# Reading a minibinder interface on a DUF4315 family protein

Target, a DUF4315 family protein from the Bacillus cereus group (possibly one domain of it): MSDRIKKLEEKIANREQRIEKINDNLKDEKSRLEKDKQLLFNLKYSEVFKRLQETGVSPDEALKALDNEVEKNKLKLK

Starting minibinder, 93 residues: SKKELKKLLKAAIKVIEKFIKINDGKDSKVSERFQFLKKFIKNMLKNSDNFSIKEIKEQLKMLLELVASLAKKNKLLTPKSQKIIDDILKEID

Every structure and every outcome below is computed, not measured in a laboratory.

## 1. Lys39→Arg

The first baseline is the starting design. Position 39 lies on the binder's second helix. What does the replacement Lys39→Arg do to predicted binding?

Prediction: essentially nothing; the variant is on a par with the baseline, which stays in place. The binder's Lys39 rests against the target's Phe41 and hydrogen-bonds to its Asn73. Arg39 keeps both and also reaches the target's Leu77. Both side chains are long and positively charged, which probably explains why the swap is neutral.

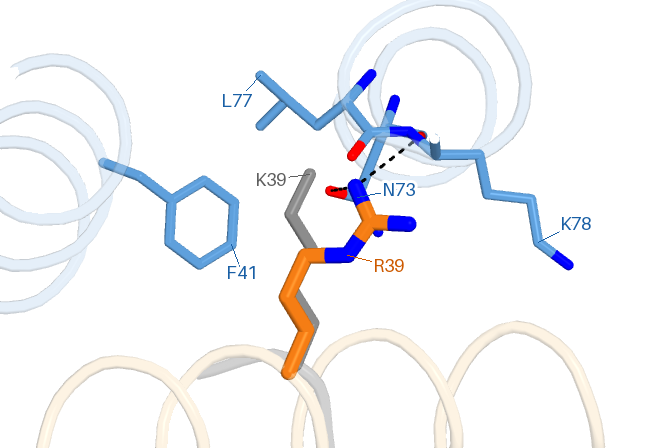
Close-up of Lys39→Arg, with the old side chain in gray, the new one in orange and the target's Phe41, Asn73, Leu77 and Lys78 in blue. Here and below, any dashes link polar atoms that lie close in one sampled model; the text counts only contacts that most of the models share.

## 2. Leu66→Val

Position 66 is on the binder's third helix. Is a shorter aliphatic side chain, Leu66→Val, as good here?

Prediction: the variant is expected to be a weaker binder, and the baseline is unchanged. The binder's Leu66 sits among the target's Phe49, Pro59 and Leu63, all hydrophobic. Val66 has no reliably modelled position. Valine is smaller, so it may fill this pocket less well.

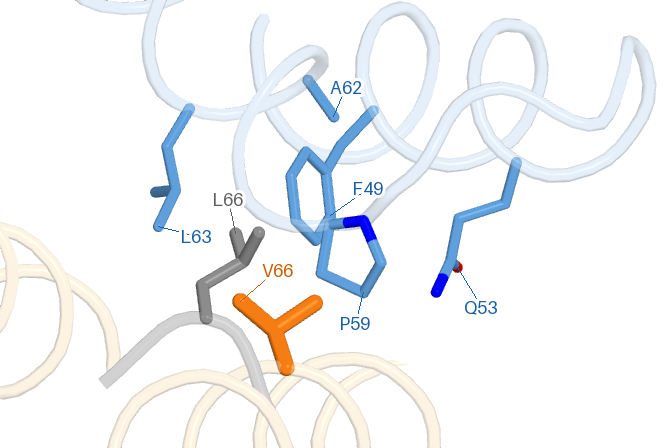
Close-up of Leu66→Val, with the target's Phe49, Gln53, Pro59, Ala62 and Leu63.

## 3. Phe40→Leu

Position 40 is on helix 2 of the binder. Can it do without an aromatic ring, as in Phe40→Leu?

Prediction: the replacement makes no clear difference, and the baseline stands. Phe40 lies against the target's Phe41, Asn42, Tyr45, Ser46 and Phe49, and its backbone hydrogen-bonds to Asn42. Leu40 gives up only the Ser46 contact and keeps the backbone bond. Leucine is still hydrophobic, which is probably enough to hold this surface.

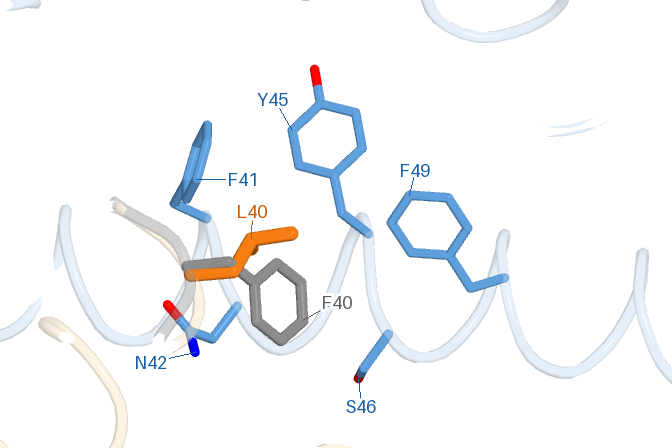
Close-up of Phe40→Leu, with the target's Phe41, Asn42, Tyr45, Ser46 and Phe49.

## 4. Phe40→Ser

The same position now receives a small polar side chain. How does Phe40→Ser compare with the baseline, which still carries Phe40?

Prediction: the variant underperforms in silico, so Phe40 remains. The contacts with the target's Phe41, Tyr45 and Phe49 have no dependable replacement, because Ser40 is not placed with confidence. A small, polar group is likely a poor partner for so much aromatic surface.

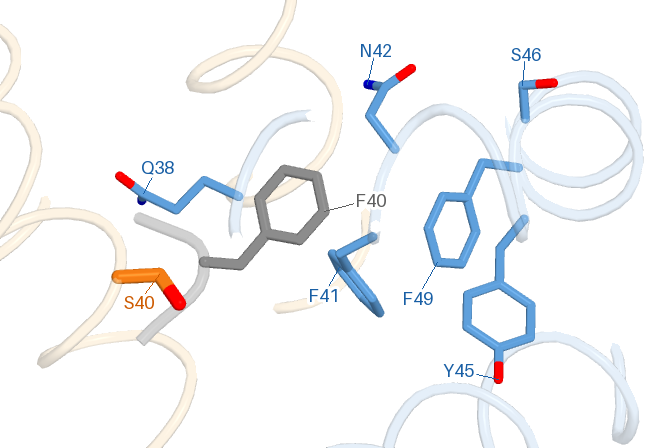
Close-up of Phe40→Ser, with the target's Gln38, Phe41, Asn42, Tyr45, Ser46 and Phe49.

## 5. Met62→Phe

Position 62 is on the binder's helix 3. What follows from Met62→Phe?

Prediction: binding is stronger, and this variant becomes the new baseline. Met62 meets only the target's Phe49, whereas Phe62 also covers Leu52 and Gln53. The larger aromatic side chain plausibly buries more of the target. The gain outweighs some losses nearby: the binder's Asn47, Leu66 and Lys73 give up packing against the target's Lys35, Phe49 and Asp60 respectively.

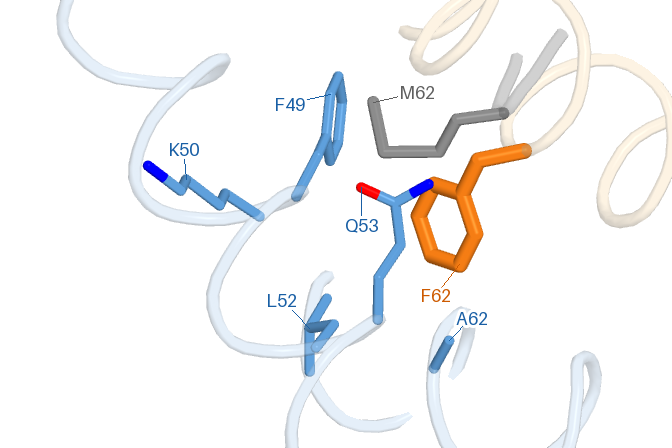
Close-up of Met62→Phe, with the target's Phe49, Lys50, Leu52, Gln53 and Ala62.

## 6. Leu66→Tyr + Leu70→Asp

Both positions are on helix 3. With Phe62 now in the baseline, what does the pair Leu66→Tyr + Leu70→Asp do?

Prediction: the pair is expected to hurt badly, and neither replacement is kept. In the baseline, the binder's Leu66 lies against the target's Pro59 and Leu63, and its Leu70 also touches Leu63. Neither new side chain has a trustworthy position. A charged aspartate probably suits this hydrophobic patch poorly, but the two changes come together, so the damage cannot be divided between them.

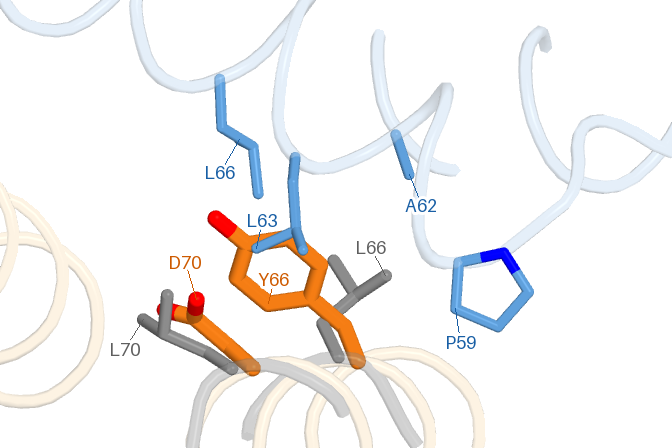
Close-up of Leu66→Tyr + Leu70→Asp, with the target's Pro59, Ala62, Leu63 and Leu66.

## 7. Glu32→Leu

Position 32 is on helix 2. Which does the model prefer there, the acid or its replacement in Glu32→Leu?

Prediction: the leucine. The variant outperforms the baseline in silico and takes its place. Glu32 forms a salt bridge with the target's Lys74 but also sits close to the target's Glu71, a like charge. Leu32 still rests against Lys74, and the binder's Phe36 gains contact with the target's Leu77. Relief from the repulsion may be worth more than the lost salt bridge.

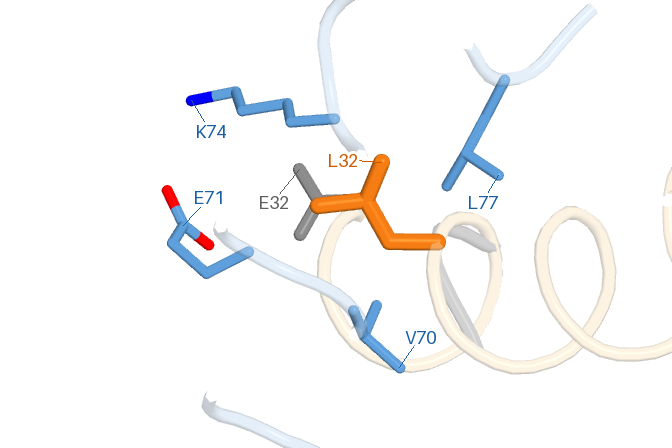
Close-up of Glu32→Leu, with the target's Val70, Glu71, Lys74 and Leu77.

## 8. Leu66→Val, on the newer baseline

The baseline now carries Phe62 and Leu32. Does Leu66→Val fare any differently in this setting?

Prediction: it is again a weaker binder, this time by a wide margin, and Leu66 stays. Val66 still touches the target's Pro59 and Leu63, so its own contacts do not explain the drop. Elsewhere, the binder's Phe62 loses the target's Leu52 and its Ser69 loses Pro59. The smaller side chain may support its neighbors less well.

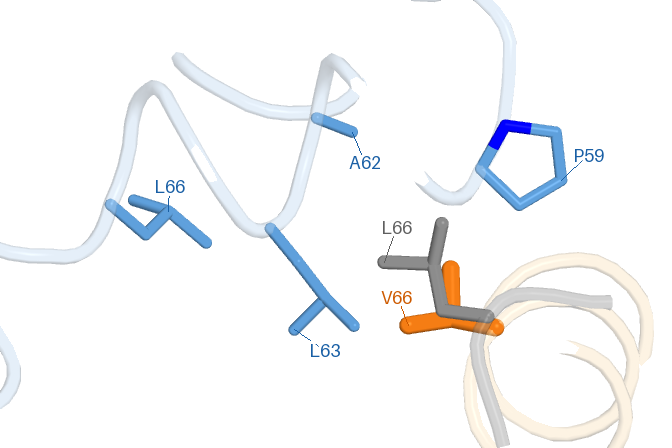
Close-up of Leu66→Val on the newer baseline, with the target's Pro59, Ala62, Leu63 and Leu66.

## 9. Asn47→Phe + Leu63→Val

Position 47 is on the binder's helix 2 and position 63 on its helix 3. How does the pair Asn47→Phe + Leu63→Val perform?

Prediction: the pair is expected to help, and both replacements enter the baseline. Asn47 only grazes the target's Lys35, Gln38 and Leu39, while Phe47 lies firmly against all three. The binder's Val63 keeps the contact its Leu63 has with the target's Phe49. The binder's Asn43 also gains hydrogen bonds to Asn42 and to the backbone of Gln38. The larger ring at 47 is a plausible contributor, but no variant separates the two changes.

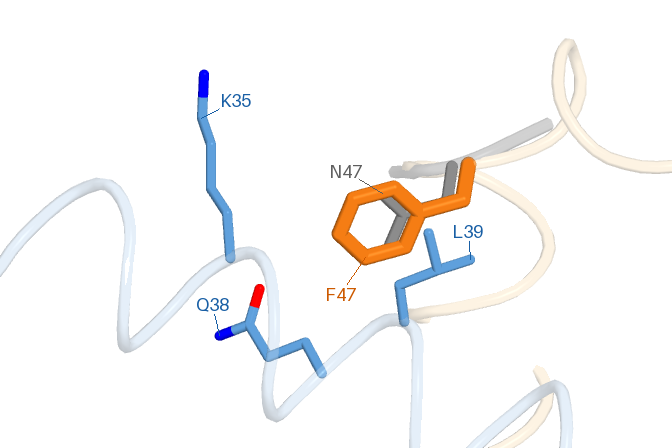
Close-up of Asn47→Phe, from the variant that also carries Leu63→Val, with the target's Lys35, Gln38 and Leu39.

## 10. Glu17→Asp + Lys29→Arg

Position 17 is on the binder's helix 1 and position 29 on its helix 2. Each replacement preserves charge. What does Glu17→Asp + Lys29→Arg change?

Prediction: no meaningful shift, so the baseline is kept. Position 17 has no steady contact with the target before or after. Lys29 forms a salt bridge with the target's Asp67, which Arg29 scarcely touches. That this loss goes unpunished suggests the bridge contributes little.

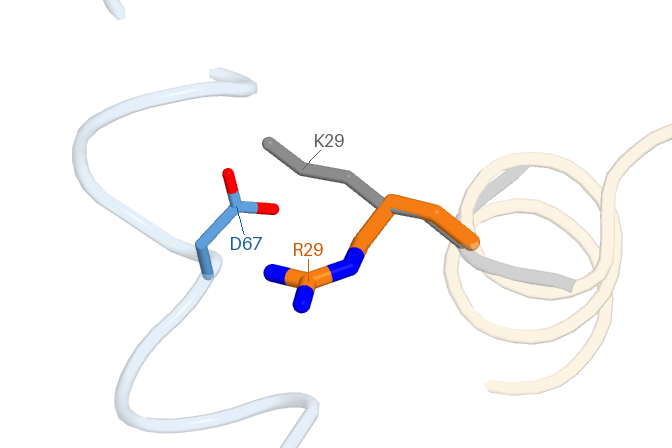
Close-up of Lys29→Arg, from the variant that also carries Glu17→Asp, with the target's Asp67.

## 11. Lys73→Arg

Position 73 is on helix 3, and again one basic residue replaces another. Does Lys73→Arg matter?

Prediction: the variant and the baseline are level, and Lys73 is retained. Both side chains form a salt bridge with the target's Asp60. Lys73 also sits near the target's Lys64, a like-charge approach not seen with Arg73. The shared positive charge probably accounts for the similar result.

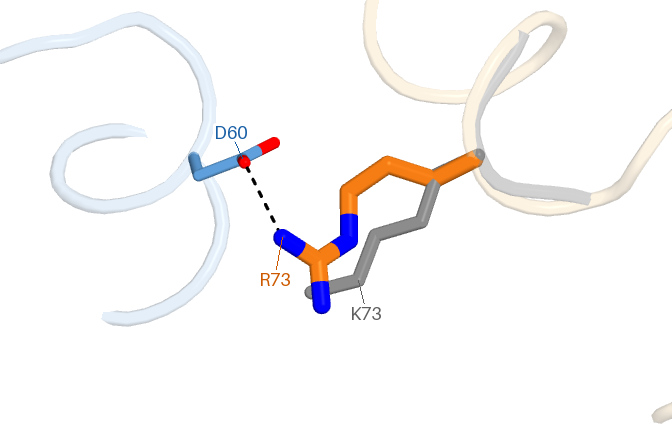
Close-up of Lys73→Arg, with the target's Asp60.

## 12. Phe40→Met

Position 40 returns, now with Phe62, Leu32, Phe47 and Val63 in the baseline. Can a flexible hydrophobic side chain, Phe40→Met, stand in for the ring?

Prediction: binding is much weaker, and Phe40 stays. Met40 keeps the target's Phe41, Tyr45 and Phe49 but loses Asn42, Ser46 and the backbone hydrogen bond to Asn42. Nearby, the binder's Phe36 loses Asn73 and its Asn43 loses a hydrogen bond to Asn42. Being hydrophobic is apparently not sufficient here; the contacts around Asn42 may matter too.

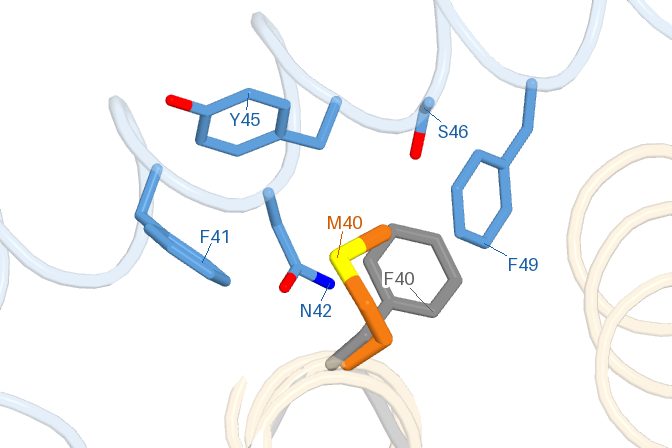
Close-up of Phe40→Met, with the target's Phe41, Asn42, Tyr45, Ser46 and Phe49.

## 13. Lys29→His

What if the basic side chain at position 29 gives way to an aromatic one, Lys29→His?

Prediction: the variant neither gains nor loses appreciably, and the baseline holds. His29 replaces the salt bridge to the target's Asp67 with a hydrogen bond and packing against the same residue. As with Arg29, the result suggests that this spot is tolerant.

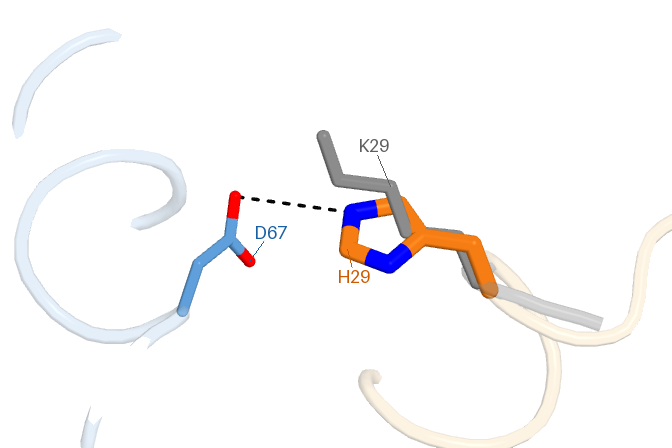
Close-up of Lys29→His, with the target's Asp67.

## 14. Leu66→Phe

Valine is smaller than leucine; phenylalanine is larger. How does Leu66→Phe do?

Prediction: it is expected to be a far weaker binder, and Leu66 remains. Yet Phe66 touches more of the target than Leu66 does, adding Phe49, Gln53 and Ala62 to Pro59 and Leu63. Elsewhere, the binder's Phe36 loses the target's Glu69 and Leu77. The ring may be too bulky for this site, though the contacts alone do not settle it.

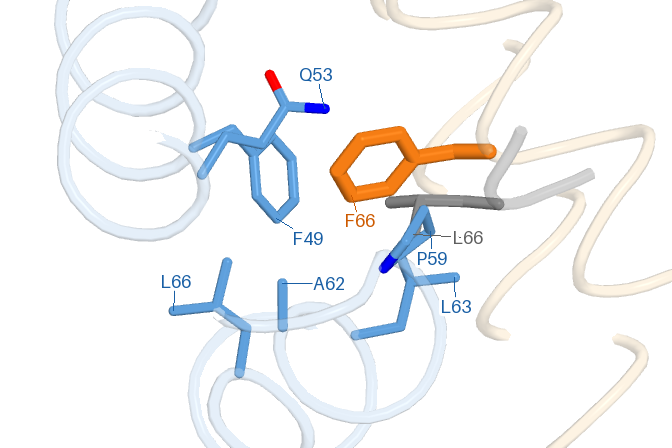
Close-up of Leu66→Phe, with the target's Phe49, Gln53, Pro59, Ala62, Leu63 and Leu66.

## 15. Phe62→Trp

Position 62 already holds a ring. Is the still larger one in Phe62→Trp an advantage?

Prediction: no, the variant underperforms in silico, and Phe62 is kept. Trp62 retains the target's Phe49, Leu52 and Gln53 and adds Ala62, so the listed contacts do not explain the decline. Tryptophan's extra bulk may carry a cost that they do not show.

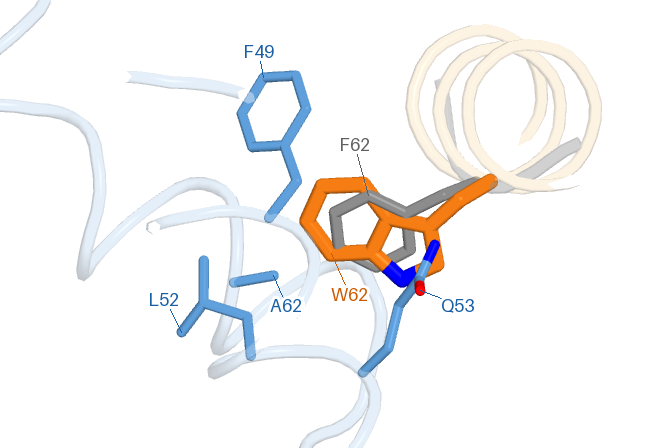
Close-up of Phe62→Trp, with the target's Phe49, Leu52, Gln53 and Ala62.

## 16. Phe51→Met

Position 51 sits in a loop of the binder. What does Phe51→Met do?

Prediction: the replacement is expected to hurt, so Phe51 stays. Phe51 lies against the target's Leu39, Asn42 and Leu43, while Met51 makes only marginal contact with Asn42. The binder's Phe40 also loses its packing and backbone hydrogen bond to Asn42. The aromatic ring probably covers this patch better than methionine can.

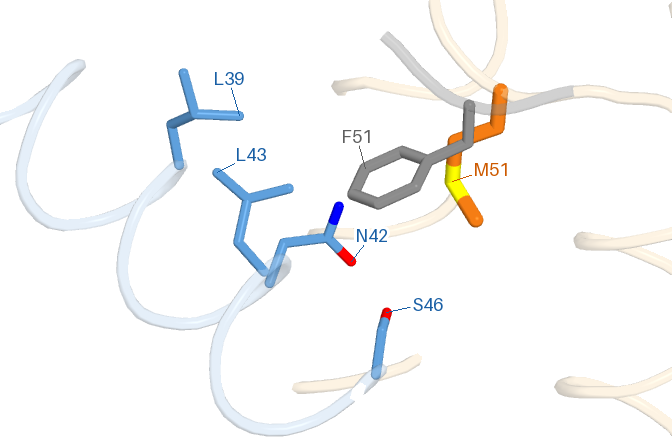
Close-up of Phe51→Met, with the target's Leu39, Asn42, Leu43 and Ser46.

## 17. Phe34→Leu

Position 34 is on helix 2. Does Phe34→Leu alter the prediction?

Prediction: hardly at all, and the baseline is unchanged. Neither side chain has a steady contact with the target, which fits the neutral result.

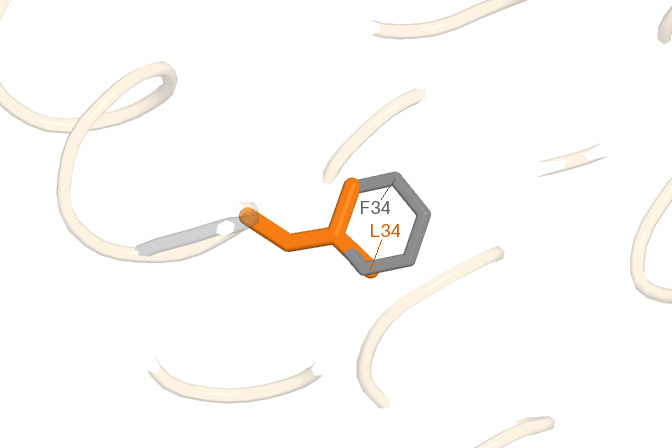
Close-up of Phe34→Leu, where no target residue is close enough to be drawn.

## The overall best design

The best design is the variant from section 9. It carries Met62→Phe, Glu32→Leu, Asn47→Phe and Leu63→Val, and is predicted to bind far more strongly than the starting design.

SKKELKKLLKAAIKVIEKFIKINDGKDSKVSLRFQFLKKFIKNMLKFSDNFSIKEIKEQLKFVLELVASLAKKNKLLTPKSQKIIDDILKEID

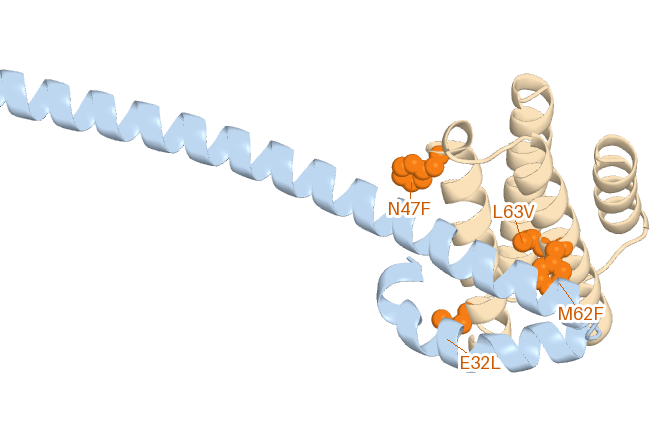
The whole final complex, with the target in pale blue, the binder in pale orange and the side chains that differ from the start as orange spheres.

## What this target wants from a binder

The predictions favor a mostly hydrophobic face built from the binder's helix 2, the loop after it and helix 3. Position 40 meets the target's Phe41, Tyr45 and Phe49 and favors phenylalanine. Leucine is tolerated in the starting design, while serine and, in a later baseline, methionine are not. Position 51 favors phenylalanine over methionine. Position 62 favors phenylalanine over both methionine and tryptophan. Position 66, beside the target's Pro59 and Leu63, favors leucine: valine and phenylalanine both do worse, so more contact is not always better.

Near the target's Glu71, position 32 favors neutral leucine over glutamate. Phenylalanine at 47 looks promising, but it is tested only alongside Val63. Positions 29, 39 and 73 tolerate the exchanges tried, so they offer freedom more than gain; a basic residue at 73 can pair with the target's Asp60.

The things to avoid are a small polar side chain at 40, a change of size in either direction at 66 and an acid near Glu71. An acid at 70 is also suspect, though it is tested only together with a change at 66.